User: I have a nanobody designed against UPF0235 protein BDD14_3499.

Target: MNSDLNPEAQFARDLPDGSTVTVRIHPGAKKDAVTGTHAGAVKIALSAPPIDGRANEALIAFVAEQLHLPRSRVALLSGASSRSKVLRIAGKSAAEVQAALSPSVDC

Starting design: QLQLVESGGGLVQAGGSLRLSCTASGSTVLMGWFRQGPGKEREFVAYITTIYGTTYYADSVKGRFTISRDNAKNTLYLQMNSLKSEDTAVYYCAAISPEDPYNYVWGKGTRVTVSS

Computed backbone of the complex, before any changes:
Amino acid sequence: MNSDLNPEAQFARDLPDGSTVTVRIHPGAKKDAVTGTHAGAVKIALSAPPIDGRANEALIAFVAEQLHLPRSRVALLSGASSRSKVLRIAGKSAAEVQAALSPSVDC
Amino acid sequence: QLQLVESGGGLVQAGGSLRLSCTASGSTVLMGWFRQGPGKEREFVAYITTIYGTTYYADSVKGRFTISRDNAKNTLYLQMNSLKSEDTAVYYCAAISPEDPYNYVWGKGTRVTVSS
Repeated sequence: MNSDLNPEAQFARDLPDGSTVTVRIHPGAKKDAVTGTHAGAVKIALSAPPIDGRANEALIAFVAEQLHLPRSRVALLSGASSRSKVLRIAGKSAAEVQAALSPSVDC
Repeated sequence: QLQLVESGGGLVQAGGSLRLSCTASGSTVLMGWFRQGPGKEREFVAYITTIYGTTYYADSVKGRFTISRDNAKNTLYLQMNSLKSEDTAVYYCAAISPEDPYNYVWGKGTRVTVSS
């Protein structure tokens, strides 16, 4: 009936020279970490205070660090005052971002 | 409905300079330039983010092209210096609106021809 291989875990989409990533943040955590996936978003815990510019800056920094990119290649596109956000990643494909931010089953 | 209007294309000799402009009719979170040369696929040139002004360039244009934005006029610029014949293309303004962050909105393009 349903042969979905990765639809609920797919959180990155290709753009002409890069990708987007859909994120659900959970502020107020003890440390920054990827915590899973849900409904087409990667879940990210952040120690920064909730919503506002500080959480947004912390998210950008965390994602850039996870992808080994300078912050200039990560841009907030949507959700500045929402826990649901969309980021633009310059120069990385959706597959690369999906792999880098997915929880590891081997590690 | 975000609309983008480009201008500034034309004919220029190799080694010369040209400045492209693009005015957006509404809010953007990212604006950029792409180009399509004869017989080639459309390729990324540069982008700039609206609020922080963060820039990113394709390797082929880094050091020769400068992207900038006038926030008050909602206008994107591309200063193209040290032009080469390989830069000959139709240049497209592109933008991402806050209301649809999954898709670029495209301008109609402006032709740049670099003669040797």

How does it sit?

Expert: It lies across the target's strands and neighboring loops. With each chain numbered sequentially, not by an antibody scheme, binder V29, L30 and I96 gather around target L77. Binder Y47, T54 and Y56 meet the region around target S72 and R73, while binder F34, Y104 and W106 touch target P16. All structures and binding outcomes here are computed, not measured.

User: What does Y102→H in the binder do?

Expert: Y102 rests against target R13 and V86. The mutant comes out ahead in the prediction and becomes the current lead. Histidine keeps both contacts and adds a hydrogen bond to target T20, which may explain the gain.

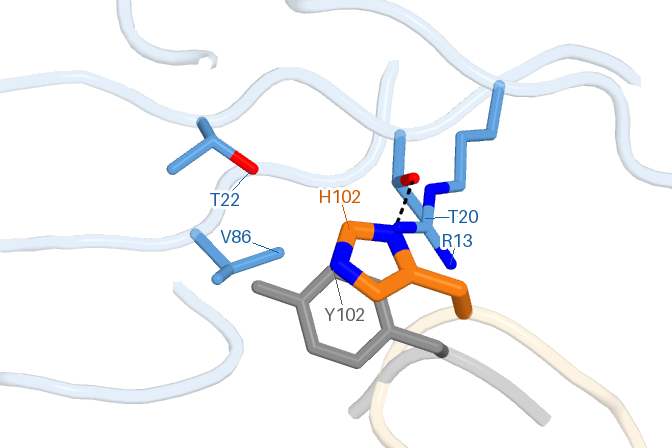
Y102→H beside target R13, T20, T22 and V86, with the old side chain gray, the new orange and target residues blue. Only one of the repeated predictions is pictured each time, with dashes for its possible hydrogen bonds; the text counts only contacts that most of the models share.

User: And I51→V?

Expert: I51 touches target A80. The change is predicted to be tolerated, with no real difference, so the lead keeps isoleucine. Valine makes no steady contact, suggesting that touching A80 matters little in this design.

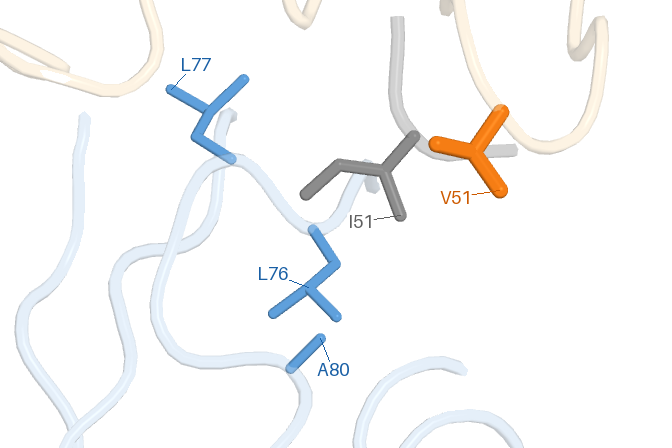
I51→V near target L76, L77 and A80.

User: What about P101→A/Y104→F?

Expert: P101 touches target V86, while Y104 lies along target L15, P16 and D17, hydrogen-bonding to D17. This mutant falls far behind in the prediction and has no reliable placement. Losing the tyrosine hydroxyl could be responsible, but so could losing proline's rigidity.

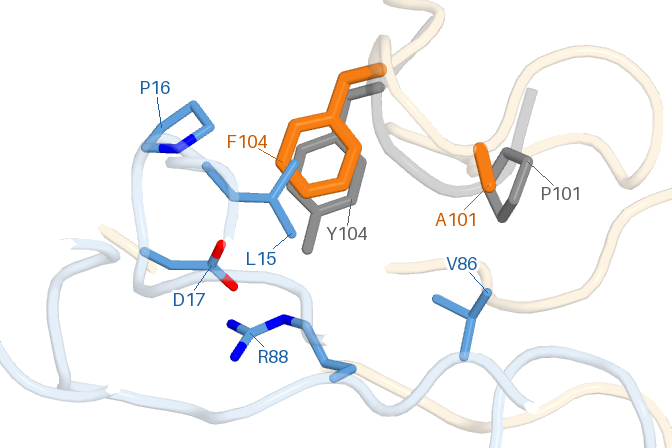
P101→A/Y104→F laid onto the lead's pose, near target L15, P16, D17 and V86.

User: How does V29→I/Y52→F fare?

Expert: V29 contacts target L77, and Y52 touches target L76 and hydrogen-bonds to target N56. The pair is predicted to be very damaging, leaving the binding arrangement uncertain. Phenylalanine cannot make that hydrogen bond, a plausible cost, though neither change is tested alone.

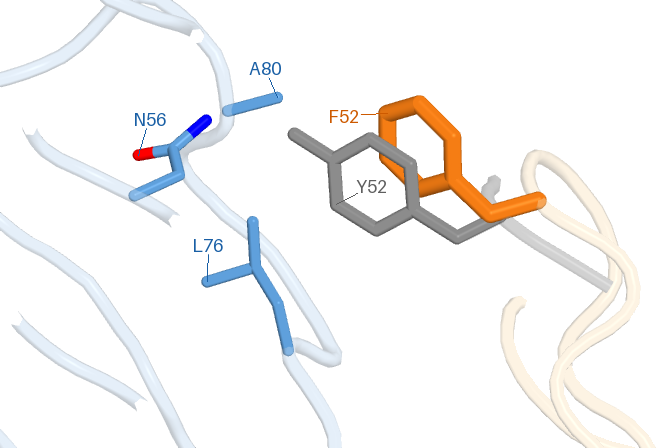
Y52→F laid onto the lead's pose, near target N56, L76 and A80.

User: And Y47→A/Y52→G?

Expert: Y47 hydrogen-bonds to the backbone of target S72 and leans on target R88, while Y52 meets target N56 and L76. The mutant comes out far behind in the prediction, with no trustworthy pose. Removing both rings probably strips away packing and hydrogen bonds together.

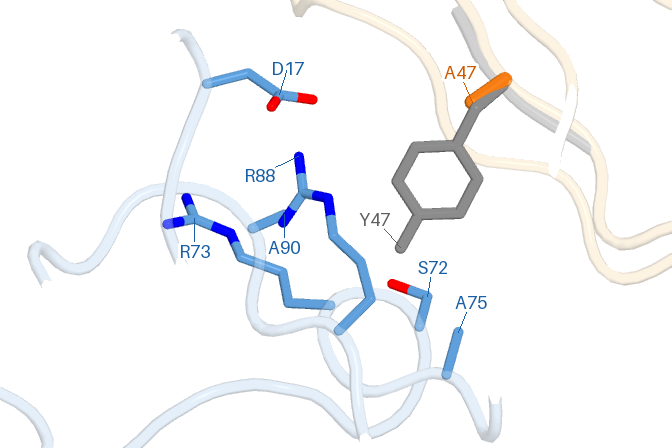
Y47→A laid onto the lead's pose, near target S72, A75 and R88.

User: What happens with Y104→V alone?

Expert: Y104 covers the target's L15–D17 loop. Replacing it is predicted to be severely damaging, and no convincing complex emerges. Valine is probably too short to span that loop, and its side chain cannot hydrogen-bond to D17.

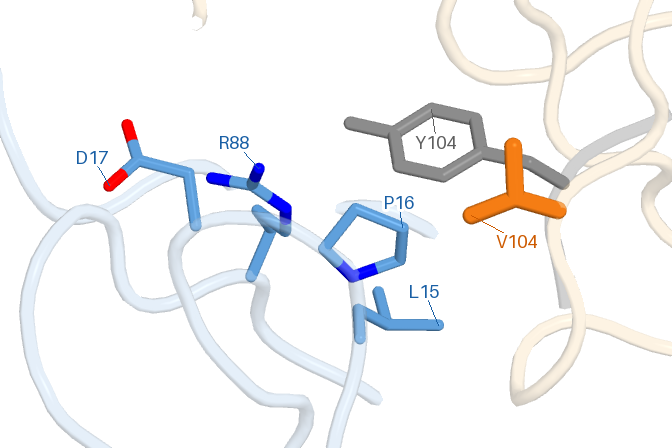
Y104→V beside target L15, P16, D17 and R88.

User: What about V29→W/P101→F?

Expert: V29 touches target L77, and P101 touches target V86. This pair comes out ahead in the prediction and joins H102 in the current lead. W29 reaches target L77, S78 and V86, F101 stays on V86, and binder I51 gains L77 and S78. Broader nonpolar coverage of the strands may outweigh the hydrogen bonds that binder Y47 and H102 lose, though neither change can take sole credit.

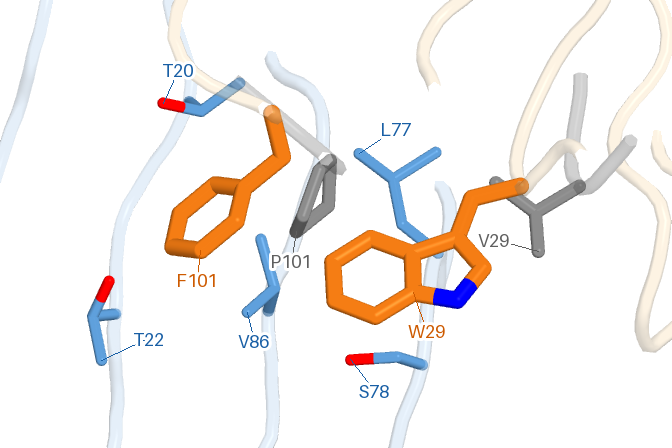
V29→W/P101→F with target T20, T22, L77, S78 and V86.

User: And L30→D?

Expert: L30 sits against target L77 and R88. The prediction puts this mutant far behind, without a dependable pose. Although aspartate might pair with arginine, burying its charge beside L77 likely costs more than it returns.

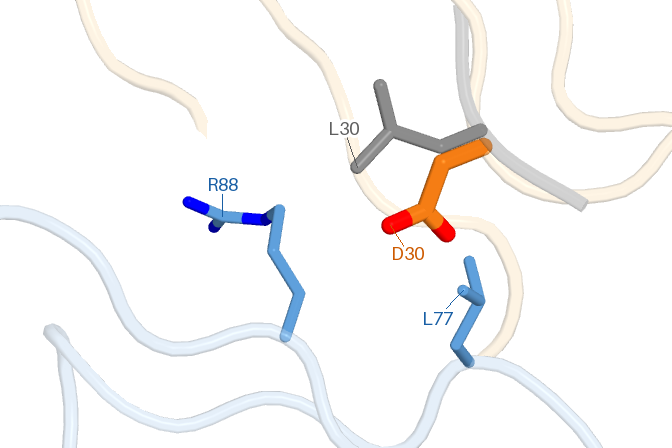
L30→D beside target L77 and R88.

User: How about W29→Y/Y56→N?

Expert: W29 spans target L77, S78 and V86. Binder Y56 touches target R73 and A90 and hydrogen-bonds to R73. Together the changes are predicted to be damaging. Y29 loses V86, and the new asparagine retains only the hydrogen bond. Reduced packing may be the cause, along with repulsion as binder K62 approaches target R73.

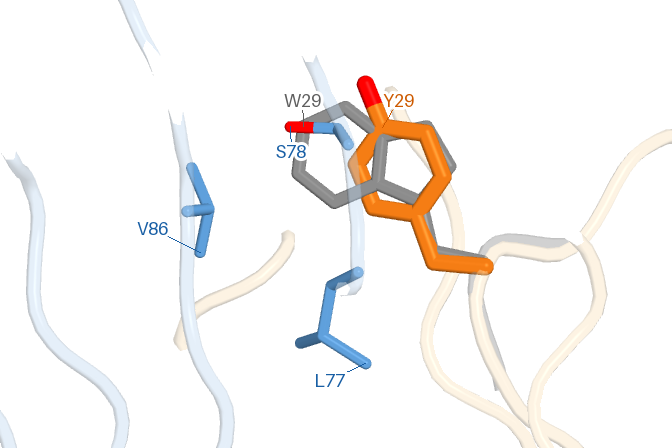
W29→Y with target L77, S78 and V86.

User: What does I51→M/Y52→G do?

Expert: I51 now contacts target L76, L77, S78 and A80, and Y52 meets target N56 and L76. The mutant comes out behind in the prediction. Methionine keeps only S78 and A80, and glycine has no steady partner. Those losses seem to outweigh binder H102 regaining its hydrogen bond to target T20.

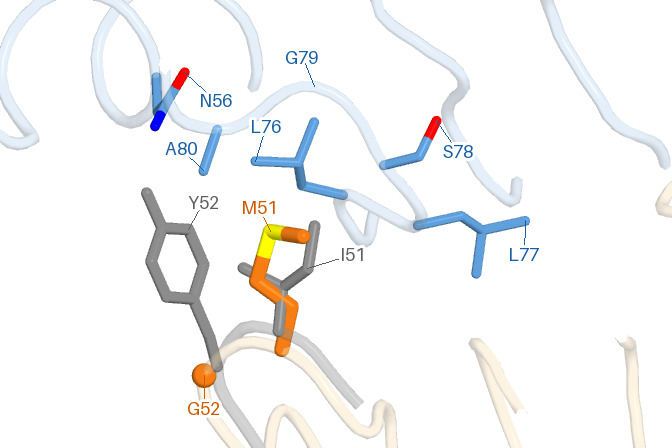
I51→M/Y52→G near target N56 and L76 through A80.

User: And Y56→L/N103→Q?

Expert: Y56 engages target R73 and A90, while N103 only grazes target L15. The pair is predicted to be advantageous, and both changes enter the current lead. Leucine lies against R73 without a hydrogen bond, and Q103 still only grazes L15. With contacts lost and none gained, they do not explain the improvement.

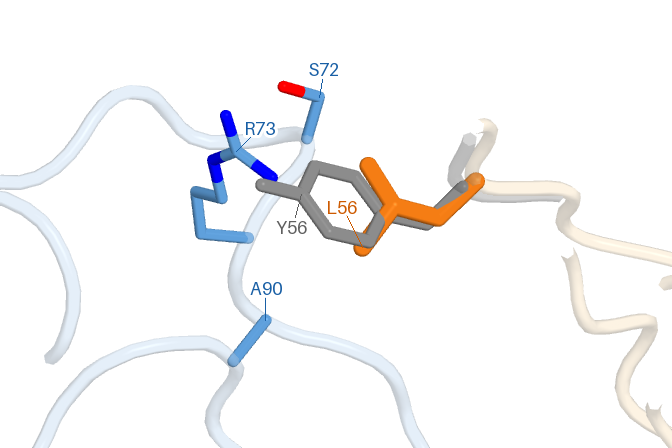
Y56→L beside target S72, R73 and A90.

User: What about Y47→F/L56→I?

Expert: Y47 now rests on target A75 and R88, and L56 on target R73. This mutant lands behind in the prediction. F47 contacts target D17 instead, and I56 merely skims target S72, R73 and A90. Even conservative changes appear able to loosen the fit here.

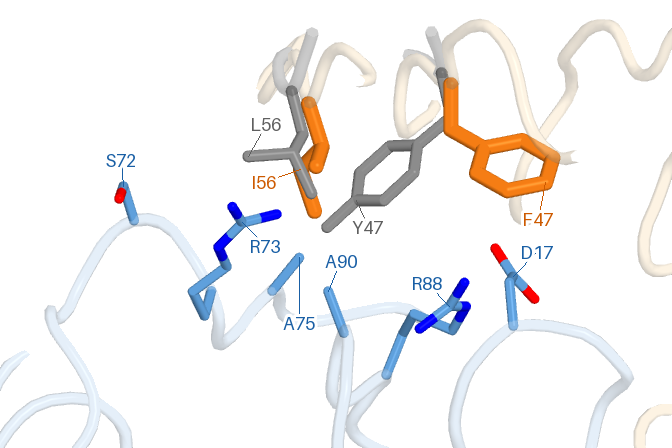
Y47→F/L56→I with target D17, R73, A75 and R88.

User: How does T49→V/L56→Q fare?

Expert: T49 sits at the fringe of target A75, L76 and L77, while L56 contacts target R73. The pair is predicted to be strongly damaging. V49 settles on L77, but Q56 hardly reaches R73. Binder I51 loses target L77, S78 and A80, although binder Y52 picks up A80. The added packing probably cannot offset those losses.

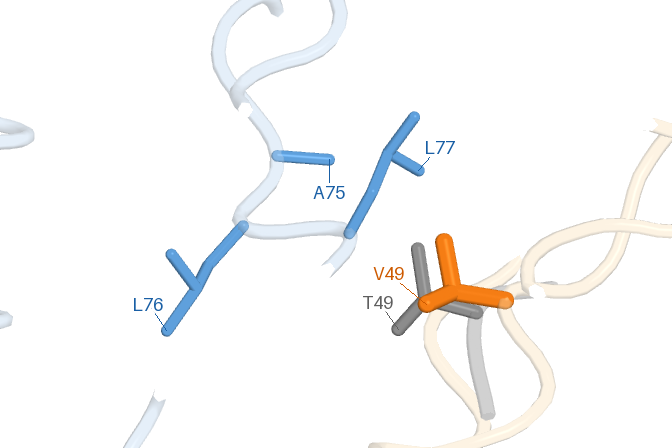
T49→V beside target A75, L76 and L77.

User: And Y47→R/L56→V?

Expert: Y47 touches target A75 and R88, and L56 touches target R73. The mutant comes out far behind in the prediction and cannot be placed with confidence. A positive charge near those target arginines may be repelled, and valine offers less reach than leucine.

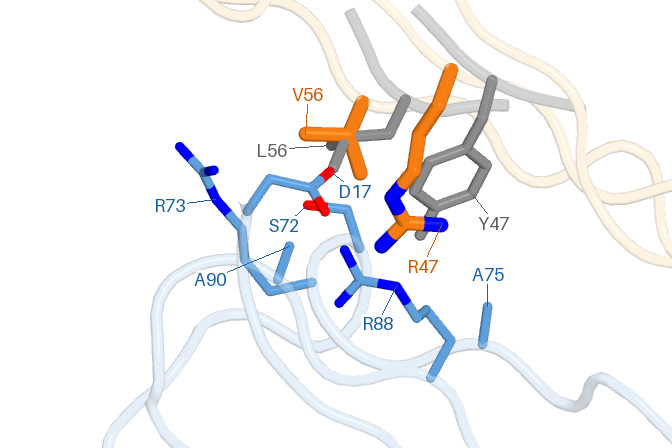
Y47→R/L56→V with target D17, R73, A75 and R88.

User: What happens with T49→N/L56→H?

Expert: T49 lightly brushes target A75 through L77, and L56 leans on target R73. These changes are predicted to be highly damaging, with no reliable pose to inspect. The new polar groups may fit poorly against the strand and the hydrocarbon stem of R73.

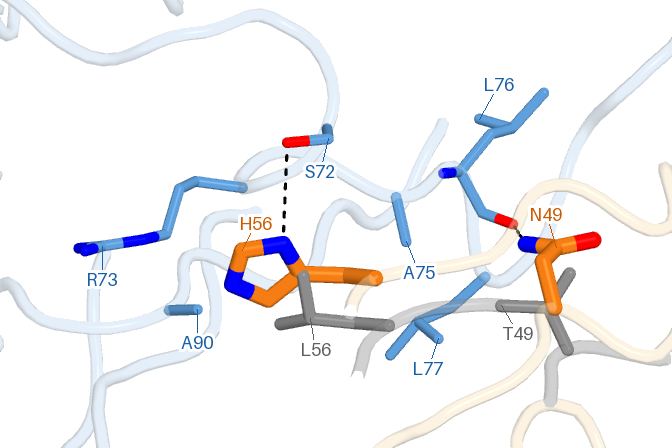
T49→N/L56→H near target R73, A75, L76 and L77.

User: How about W29→Y/I51→T?

Expert: Both W29 and I51 cover target L77 and S78, with W29 also reaching V86, and I51 reaching L76 and A80. The prediction places the mutant far behind. Y29 loses V86, and T51 makes only glancing contacts, so thinner hydrophobic coverage is the likely reason.

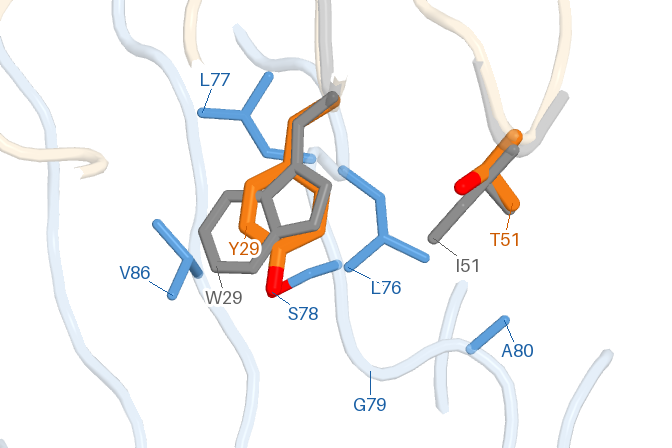
W29→Y/I51→T with target L76 through A80 and V86.

User: Which design is best overall?

Expert: The current lead, carrying V29→W/Y56→L/P101→F/Y102→H/N103→Q. It comes out far ahead of the start in the prediction, with a confidently modelled interface.

Its sequence: QLQLVESGGGLVQAGGSLRLSCTASGSTWLMGWFRQGPGKEREFVAYITTIYGTTLYADSVKGRFTISRDNAKNTLYLQMNSLKSEDTAVYYCAAISPEDFHQYVWGKGTRVTVSS

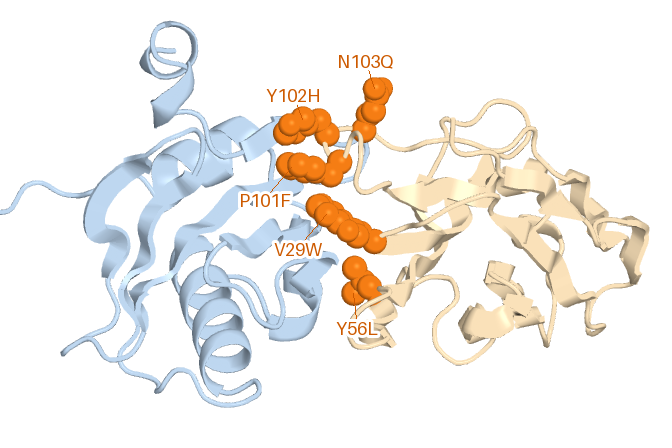
The whole final complex, with the target pale blue, the binder pale orange and side chains that differ from the start as orange spheres.

User: So what does this target want from a binder?

Expert: The predictions favor broad nonpolar coverage of target L76, L77, S78 and V86, supplied by binder W29 and F101 as large aromatics and L30 and I51 as aliphatic side chains. Around that patch, they favor tyrosines: binder Y104 lies along the target's L15–D17 loop and hydrogen-bonds to D17 and R88, Y52 hydrogen-bonds to target N56, and Y47 rests on target A75 and R88.

Histidine is preferred to tyrosine at binder position 102, beside target R13, although its hydrogen bond to T20 is absent from the best design. Leucine at binder position 56 appears to suit target R73, but that evidence comes entirely from paired changes.

The clearest things to avoid are aspartate at binder position 30 and a short side chain such as valine at 104. Paired changes also argue, less directly, against shrinking W29, making position 51 polar, or replacing Y47 or Y52.